Client: How does a binder grip a sheet whose oily side chains lie among charged ones? It has to cover the hydrocarbon while leaving arginine and lysine with water or a polar partner. The target is small ribosomal subunit protein bS6 from Verrucomicrobiota, and the binder is a helical minibinder of 81 residues.

Target sequence: MKKYTATFILDTRSYQDPVENLIERLKGVMESVGCKIENVENMGQRAFARTTDKKFPAGIYVRIKFEGPASANSQIKEKLRLDKTVNRVLVLAD

Starting binder: SAEEELRREYQAQGLDQFIDIIDAADEVQERGARGDARAARRRFRRRFRAFRRFVRAVLKKMGNETLRNMLSIATEIRRAL

Predicted starting complex, target first:
């Protein structure tokens, strides 16, 4: 078990629920592959998110600090591969 | 107002560049696992320096906490690579 930080860029343009529900789902995915969540920072909630701007104008970005197995990065990416609400995920060792 | 519109345009441009930085960092990690990350690191550093230059230029003109936060995160990513 090592410590990591996951940086998520979330695309909520088609997501109808509160962003907190999306974050809880991401935490669940991480826990399902053996991660223990230590801290969640929603760095992008103050960023604007506008559905009328055709650029990707306001990613909601979230940092999640966790402990997990060495395979966490690959397992998280595989579980989220088809998830349209996750634009990007980057996992870096602390 | 015109200033608010310009601020939004700068933030949108910054987000595009920040996404490119995330993609470049991911490439460094993937290639590093195979012992073949030198070119990917050069691409990352090039994108990082361009982004840093962009954010600094905007901050000379106006405050923009979103861009400042993105640059802080990108800097942490660079140190981790």
């Amino acid at each position: 078990m090592k410590k990591y930080t996951a940086t998520f860029i979330l695309d909520t343009r088609s997501y109808q629920d509160p962003v907190e529900n999306l974050i809880e789902r991401l935490k669940g995915v991480m826990e399902s592959v053996g991660c223990k969540i230590e801290n969640v920072e929603n760095m992008g909630q103050r960023a604007f998110a506008r559905t009328t701007d055709k650029k990707f104008p306001a990613g909601i970005y979230v940092r999640i600090k966790f402990e997990g197995p060495a395979s966490a990065n690959s397992q998280i990416k595989e579980k989220l591969r088809l998830d349209k609400t996750v634009n990007r995920v980057l996992v870096l060792a602390d | 107002s015109a200033e608010e519109e310009l601020r939004r345009e700068y933030q949108a441009q910054g987000l595009d560049q920040f996404i490119d930085i995330i993609d470049a960092a991911d490439e460094v990690q993937e290639r590093g696992a195979r012992g073949d990350a030198r070119a990917a690191r050069r691409r990352f550093r090039r994108r990082f320096r361009a982004f840093r230059r962009f954010v600094r230029a905007v901050l000379k003109k106006m405050g923009n906490e979103t861009l400042r936060n993105m640059l802080s995160i990108a800097t942490e990513i660079r140190r981790a690579l």

Consultant: The structures and binding effects discussed here are all computed predictions, not measurements. At the start, binder helix 1 lies against target I9, F56, R88 and L90, while helix 3 meets target M43, Y61, R63, L90 and L92. Each variant is compared with the working design, meaning the best binder so far.

Client: What does L to V at position 81 do?

Consultant: Binder L81, at the end of the chain, only grazes target L92. Predicted affinity falls, so leucine stays. The variant has no reliable bound model, and such a faint original contact does little to explain the loss.

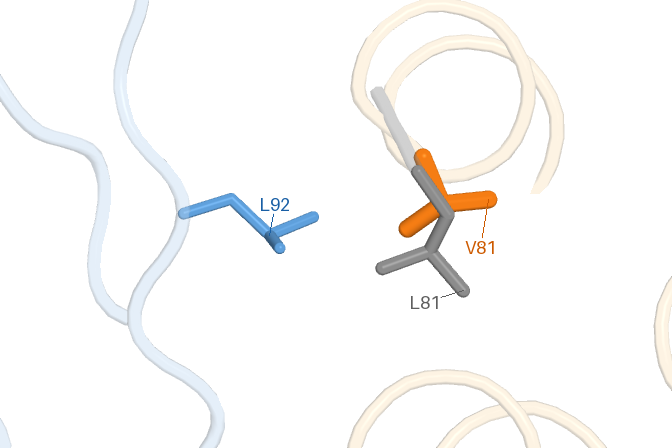
L to V at position 81 beside target L92, with the old side chain gray, the new one orange and target residues blue. In every panel, a dashed line is a polar contact in that particular model; the discussion ignores those that don't recur across predictions.

Client: And T to E at position 66?

Consultant: Binder T66, in helix 3, brushes target A47 and Y61. The modelled interaction gets stronger, and this becomes the working design. E66 rests against target R46 and forms a salt bridge with it, so the longer, acidic side chain probably reaches a partner that threonine cannot.

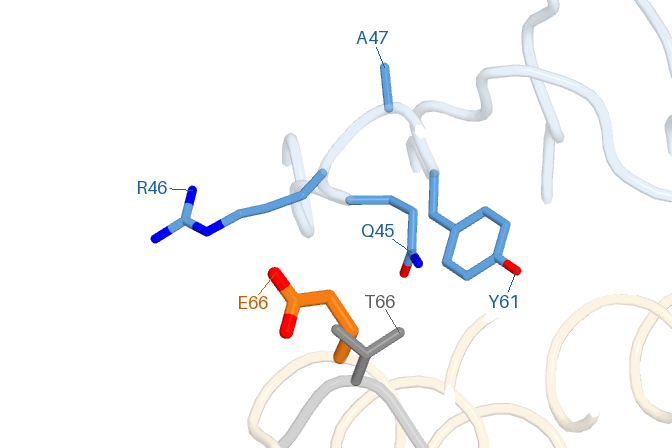
T to E at position 66, with target Q45, R46, A47 and Y61.

Client: How about I to N at position 19?

Consultant: Binder I19, in helix 1, makes only light contact with target I9, N87 and R88. The variant is predicted to bind far worse and is set aside. Its placement is uncertain, but an amide here may lose water without finding hydrogen bonds in return.

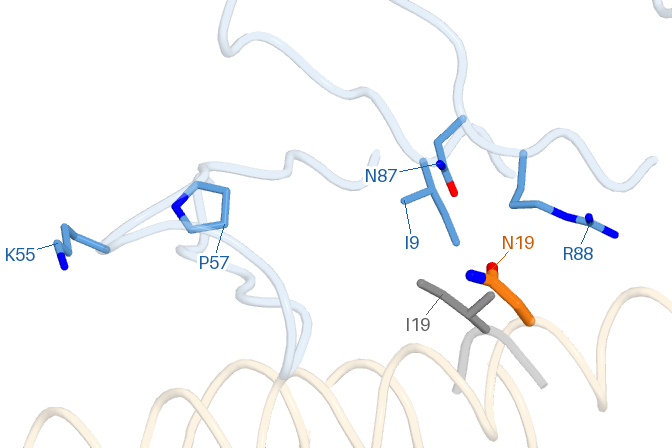
I to N at position 19, near target I9, N87 and R88.

Client: What happens with F to I at position 18?

Consultant: The ring of binder F18, in helix 1, sits against target I9 and Y61. Predicted affinity falls sharply, so F18 remains. No dependable complex emerges. Isoleucine is also hydrophobic, which suggests that the ring's reach or flat shape matters.

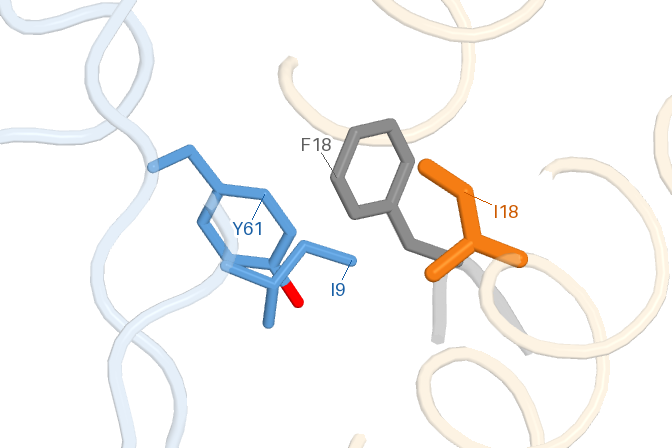
F to I at position 18, with target I9 and Y61.

Client: Suppose D to E at position 16 comes with F to V at position 18?

Consultant: Binder D16, also in helix 1, has no lasting target contact, while F18 spans target I9 and Y61. This pair is predicted to bind worse and is not kept. E16 still finds no steady partner, and V18 touches Y61 but misses I9. Binder I22 now meets target I9 and binder I19 meets target R88, while binder E66 loses its packing against target R46. A smaller residue at 18 again seems a poor substitute for the ring, though the effects of the two mutations cannot be separated.

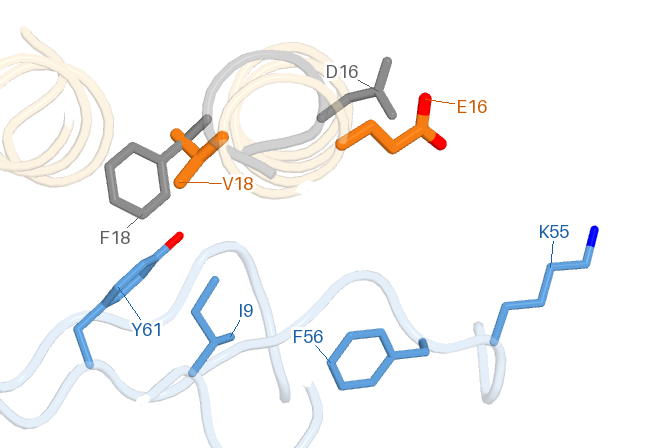
D to E at position 16 and F to V at position 18, with target I9, K55, F56 and Y61.

Client: What about E to L at position 76?

Consultant: Binder E76, in helix 3, forms a salt bridge with target R63. The modelled interaction gets much weaker, and glutamate stays. The new contacts are unclear, but leucine cannot pair with a charge and probably leaves that arginine poorly satisfied.

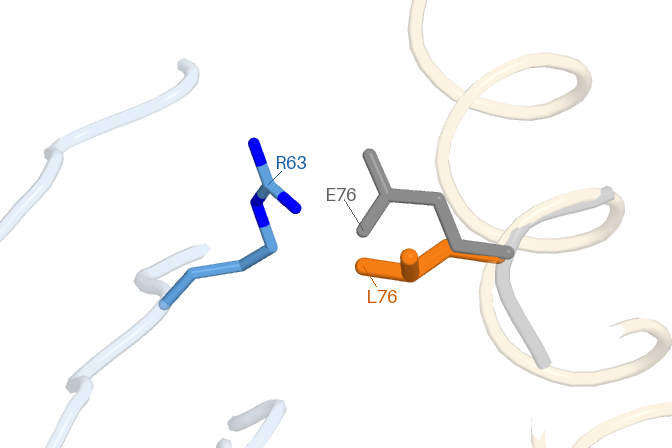
E to L at position 76 beside target R63, laid onto the earlier design's pose.

Client: And Q to N at position 11 with I to M at position 77?

Consultant: Binder Q11, in helix 1, leans on target F48, and binder I77, in helix 3, nestles against target L90 and L92. Predicted affinity falls steeply, so neither mutation is kept. The variant cannot be placed with confidence. Asparagine's shorter reach or methionine's greater flexibility could be responsible.

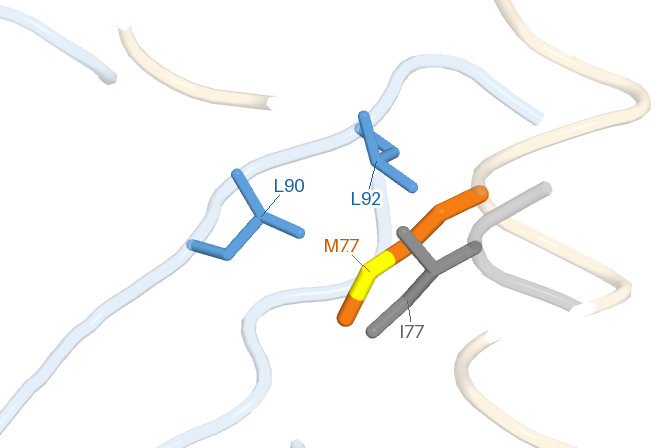
I to M at position 77, with target L90 and L92.

Client: What of Q to W at position 11 with D to W at position 23?

Consultant: Binder Q11 contacts target F48, and binder D23, further along helix 1, forms a salt bridge with target R88. The variant is predicted to bind much worse and is dropped. There is no trustworthy bound structure. Losing the charge pair is a plausible cause, as is crowding by either large ring.

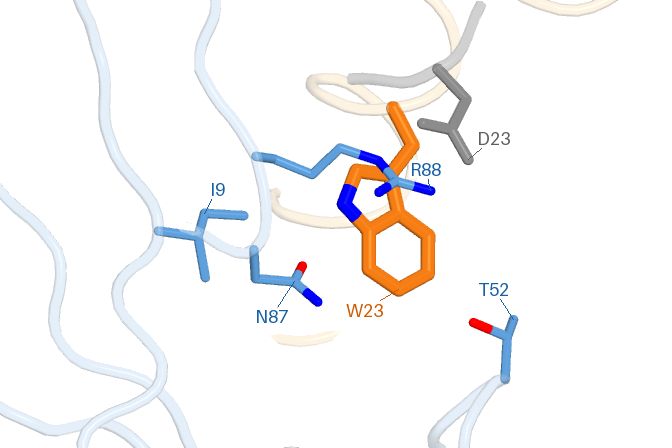
D to W at position 23, with target I9, T52, N87 and R88.

Client: How does A to I at position 12 fare?

Consultant: Binder A12, in helix 1, just reaches target F48. The modelled interaction gets far weaker, leaving the working design unchanged. The binding geometry is unresolved. Isoleucine branches next to the backbone, which may fit awkwardly here and suits a helix less well than alanine does.

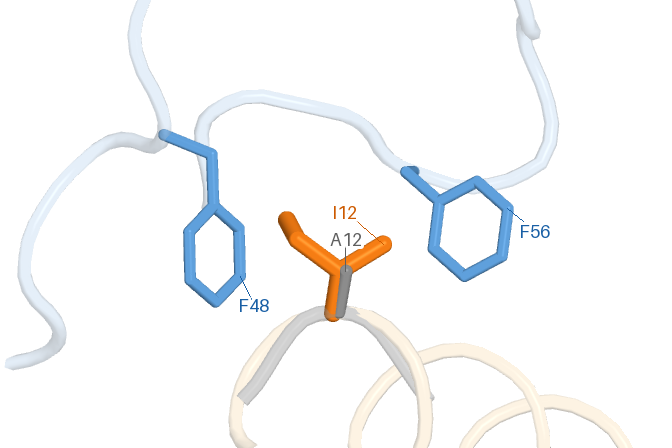
A to I at position 12 near target F48 and F56, laid onto the earlier design's pose.

Client: What about I to T at position 22 with L to E at position 81?

Consultant: Binder I22, in helix 1, lies against target R88 and L90, while binder L81 skims target L92. Predicted affinity falls a long way, and both originals stay. No clear arrangement is predicted. Each mutation puts a polar group near a target leucine, so either could spoil hydrophobic packing.

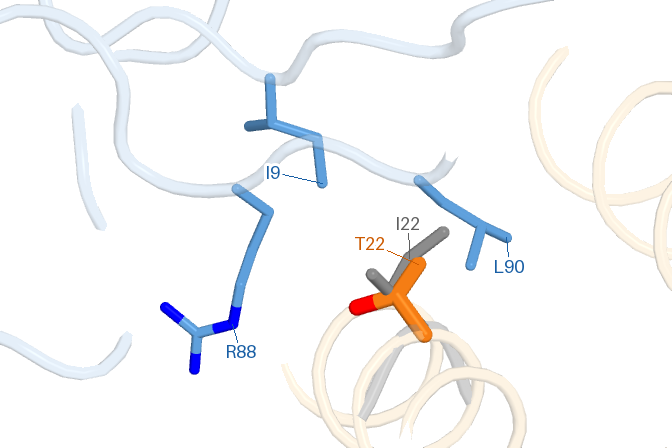
I to T at position 22 with target I9, R88 and L90, laid onto the earlier design's pose.

Client: And E to D at position 76 with I to Y at position 77?

Consultant: Binder E76 pairs with target R63, and binder I77 covers target L90 and L92. This variant is predicted to bind far worse, so it goes no further. Its position on the target is uncertain. Aspartate may be too short for the salt bridge, tyrosine too large for the leucine patch, or both.

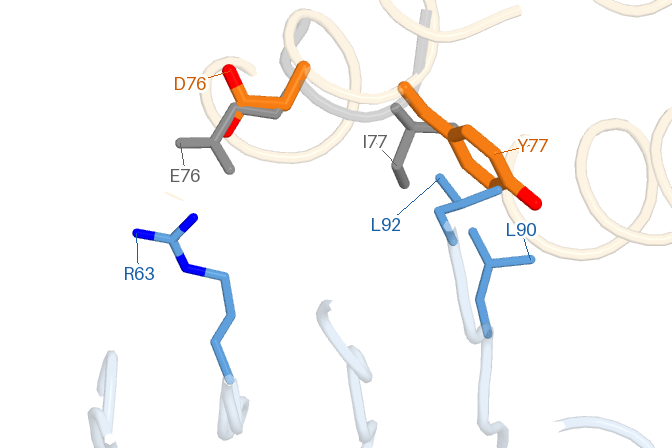
E to D at position 76 and I to Y at position 77 with target R63, L90 and L92, laid onto the earlier design's pose.

Client: What does E to F at position 66 do?

Consultant: Binder E66 has both packing and a salt bridge with target R46. Predicted affinity is essentially unchanged, and the working design keeps glutamate. F66 settles against target F48 and Y61, and binder I19 gains contact with target F56. Aromatic packing apparently makes up for the lost charge pair.

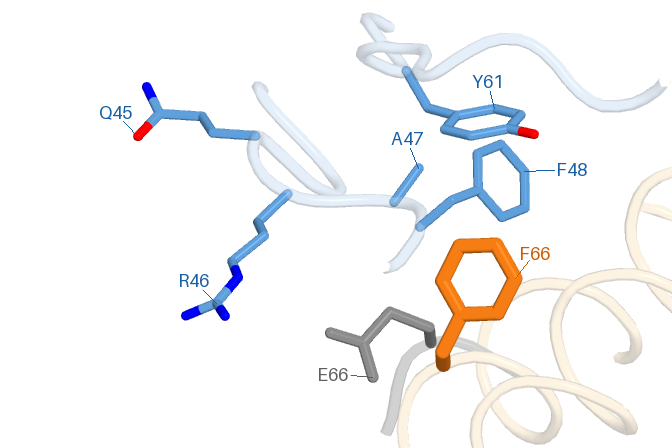
E to F at position 66, with target R46, F48 and Y61.

Client: And D to W at position 23 with A to M at position 80?

Consultant: Binder D23 pairs with target R88, and binder A80, at the end of helix 3, sits against target L92. Predicted affinity falls heavily, and neither mutation is retained. The bound model is too uncertain to give new contacts. Tryptophan again removes a salt bridge, and methionine may overfill the space beside L92, but neither is tested alone.

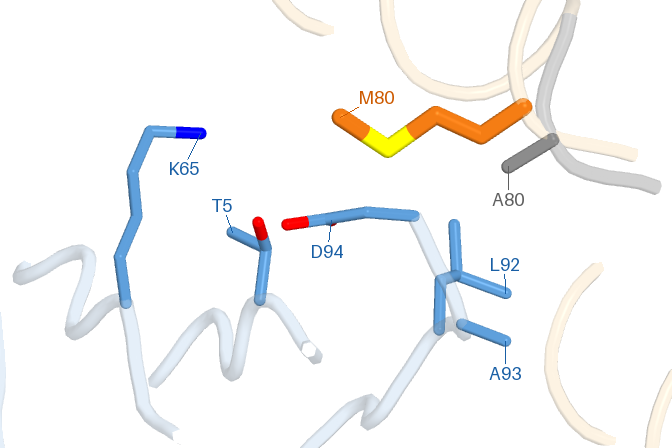
A to M at position 80, with target T5, K65, L92, A93 and D94.

Client: How about Q to E at position 11 with A to M at position 12?

Consultant: Both binder residues face target F48, Q11 closely and A12 only marginally. The modelled interaction gets much stronger, and both mutations enter the working design. M12 now lies against F48, while E11 has no persistent target contact. Binder E66 gains a hydrogen bond to target Y61, and binder L81 closes onto target L92 as binder Q29 leaves it. Methionine's flexible, unbranched chain plausibly suits the aromatic surface, but E11 may contribute too.

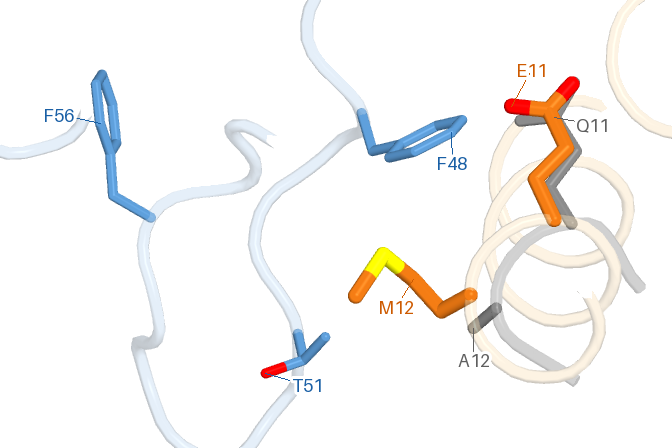
Q to E at position 11 and A to M at position 12, with target F48, T51 and F56.

Client: What happens with I to A at position 19 and D to N at position 26?

Consultant: In the working design, binder I19 rests on target I9 and R88, and binder D26, in helix 1, forms a salt bridge with target K77. Predicted affinity rises, and both mutations are carried forward. A19 still touches R88, while N26 hydrogen bonds to K77 and to the backbone of target V89. Binder L15 moves from target F48 to I9, binder M12 gains target F56, and binder F18 gains target T7. Alanine may let the helix settle without the polar cost that asparagine brings at 19, and the amide at 26 can donate a hydrogen bond that aspartate cannot. Either mutation could account for the gain.

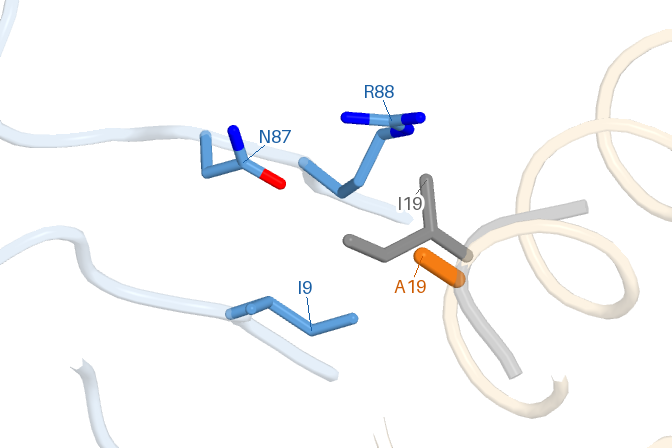
I to A at position 19, with target I9, N87 and R88.

Client: What about L to V at position 15 with I to E at position 77?

Consultant: Binder L15, in helix 1, meets target I9, and binder I77 lies over target L90 and L92. The variant is predicted to bind far worse, so the working design stands. No convincing complex is found. Valine may fall short of I9, and a charge against two leucines is likely to be costly.

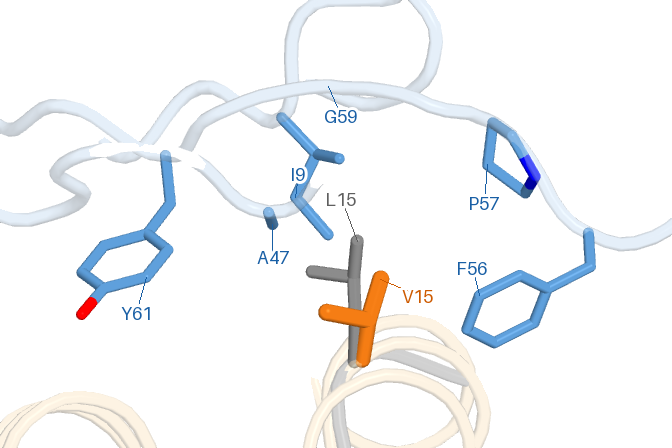
L to V at position 15 near target I9, F56, P57 and Y61, laid onto the earlier design's pose.

Client: And M to I at position 12 with I to Y at position 22?

Consultant: Binder M12 contacts target F56, and binder I22 contacts target T7, R88 and L90. The modelled interaction gets weaker, and neither mutation is kept. I12 meets target P57 instead. Y22 keeps the old partners, adds target I9 and V89, and hydrogen bonds to T7. However, binder L15 loses target I9, binder N69 loses target Y61, and binder F18 trades target T7 for Y61. Tyrosine may gain its contacts at its neighbours' expense, or isoleucine may again fit poorly at 12.

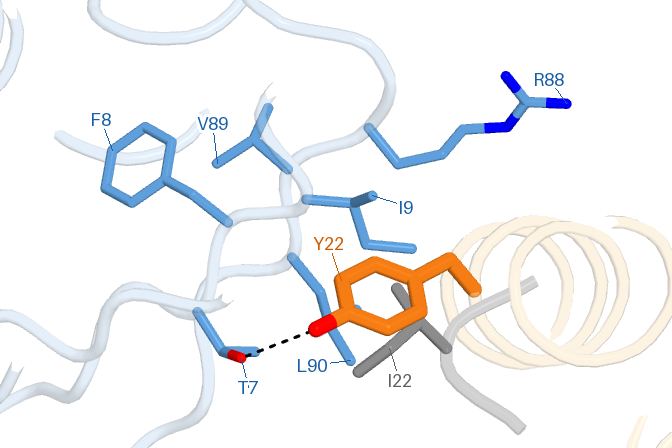
I to Y at position 22, with target T7, I9, R88, V89 and L90.

Client: Which design comes out best overall?

Consultant: It is the one with Q to E at position 11, A to M at position 12, I to A at position 19, D to N at position 26 and T to E at position 66. It is predicted to bind far better than the start, with a confidently modelled interface.

Final binder: SAEEELRREYEMQGLDQFADIIDAANEVQERGARGDARAARRRFRRRFRAFRRFVRAVLKKMGNEELRNMLSIATEIRRAL

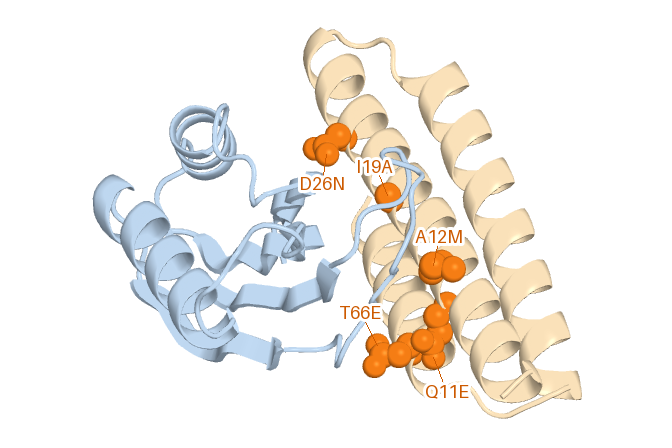
The whole final complex, with the target pale blue, the binder pale orange and the side chains that differ from the start as orange spheres.

Client: So what does this target want from a binder?

Consultant: The predictions favor a fitted hydrophobic centre with polar partners around it. On binder helix 1, that means an aromatic F18 against target T7 and I9, L15 on target I9, and I22 on target T7, R88 and L90. A flexible M12 by target F56 and a small, nonpolar A19 by target R88 also appear to suit the site. On helix 3, binder M70 and I73 cover target Y61, though neither is varied, while binder I77 covers target L90 and L92, with L81 alongside.

Around that centre, the models favor acids at binder 76 and 23 for target R63 and R88, and amides at 26 and 29 for the backbone of target V89 and V91. Position 66 seems to need reach more than charge, since glutamate and phenylalanine fare alike. In the final model, binder E66 hydrogen bonds to target Y61 and the Q45 backbone rather than pairing with R46.

The clearest things to avoid, each shown by a single mutation, are isoleucine at 12 or 18, asparagine at 19, leucine at 76 and valine at 81. With less certainty, because those mutations come in pairs, the predictions also disfavor polar or bulky replacements at 22 and 77 and a large ring in place of the acid at 23.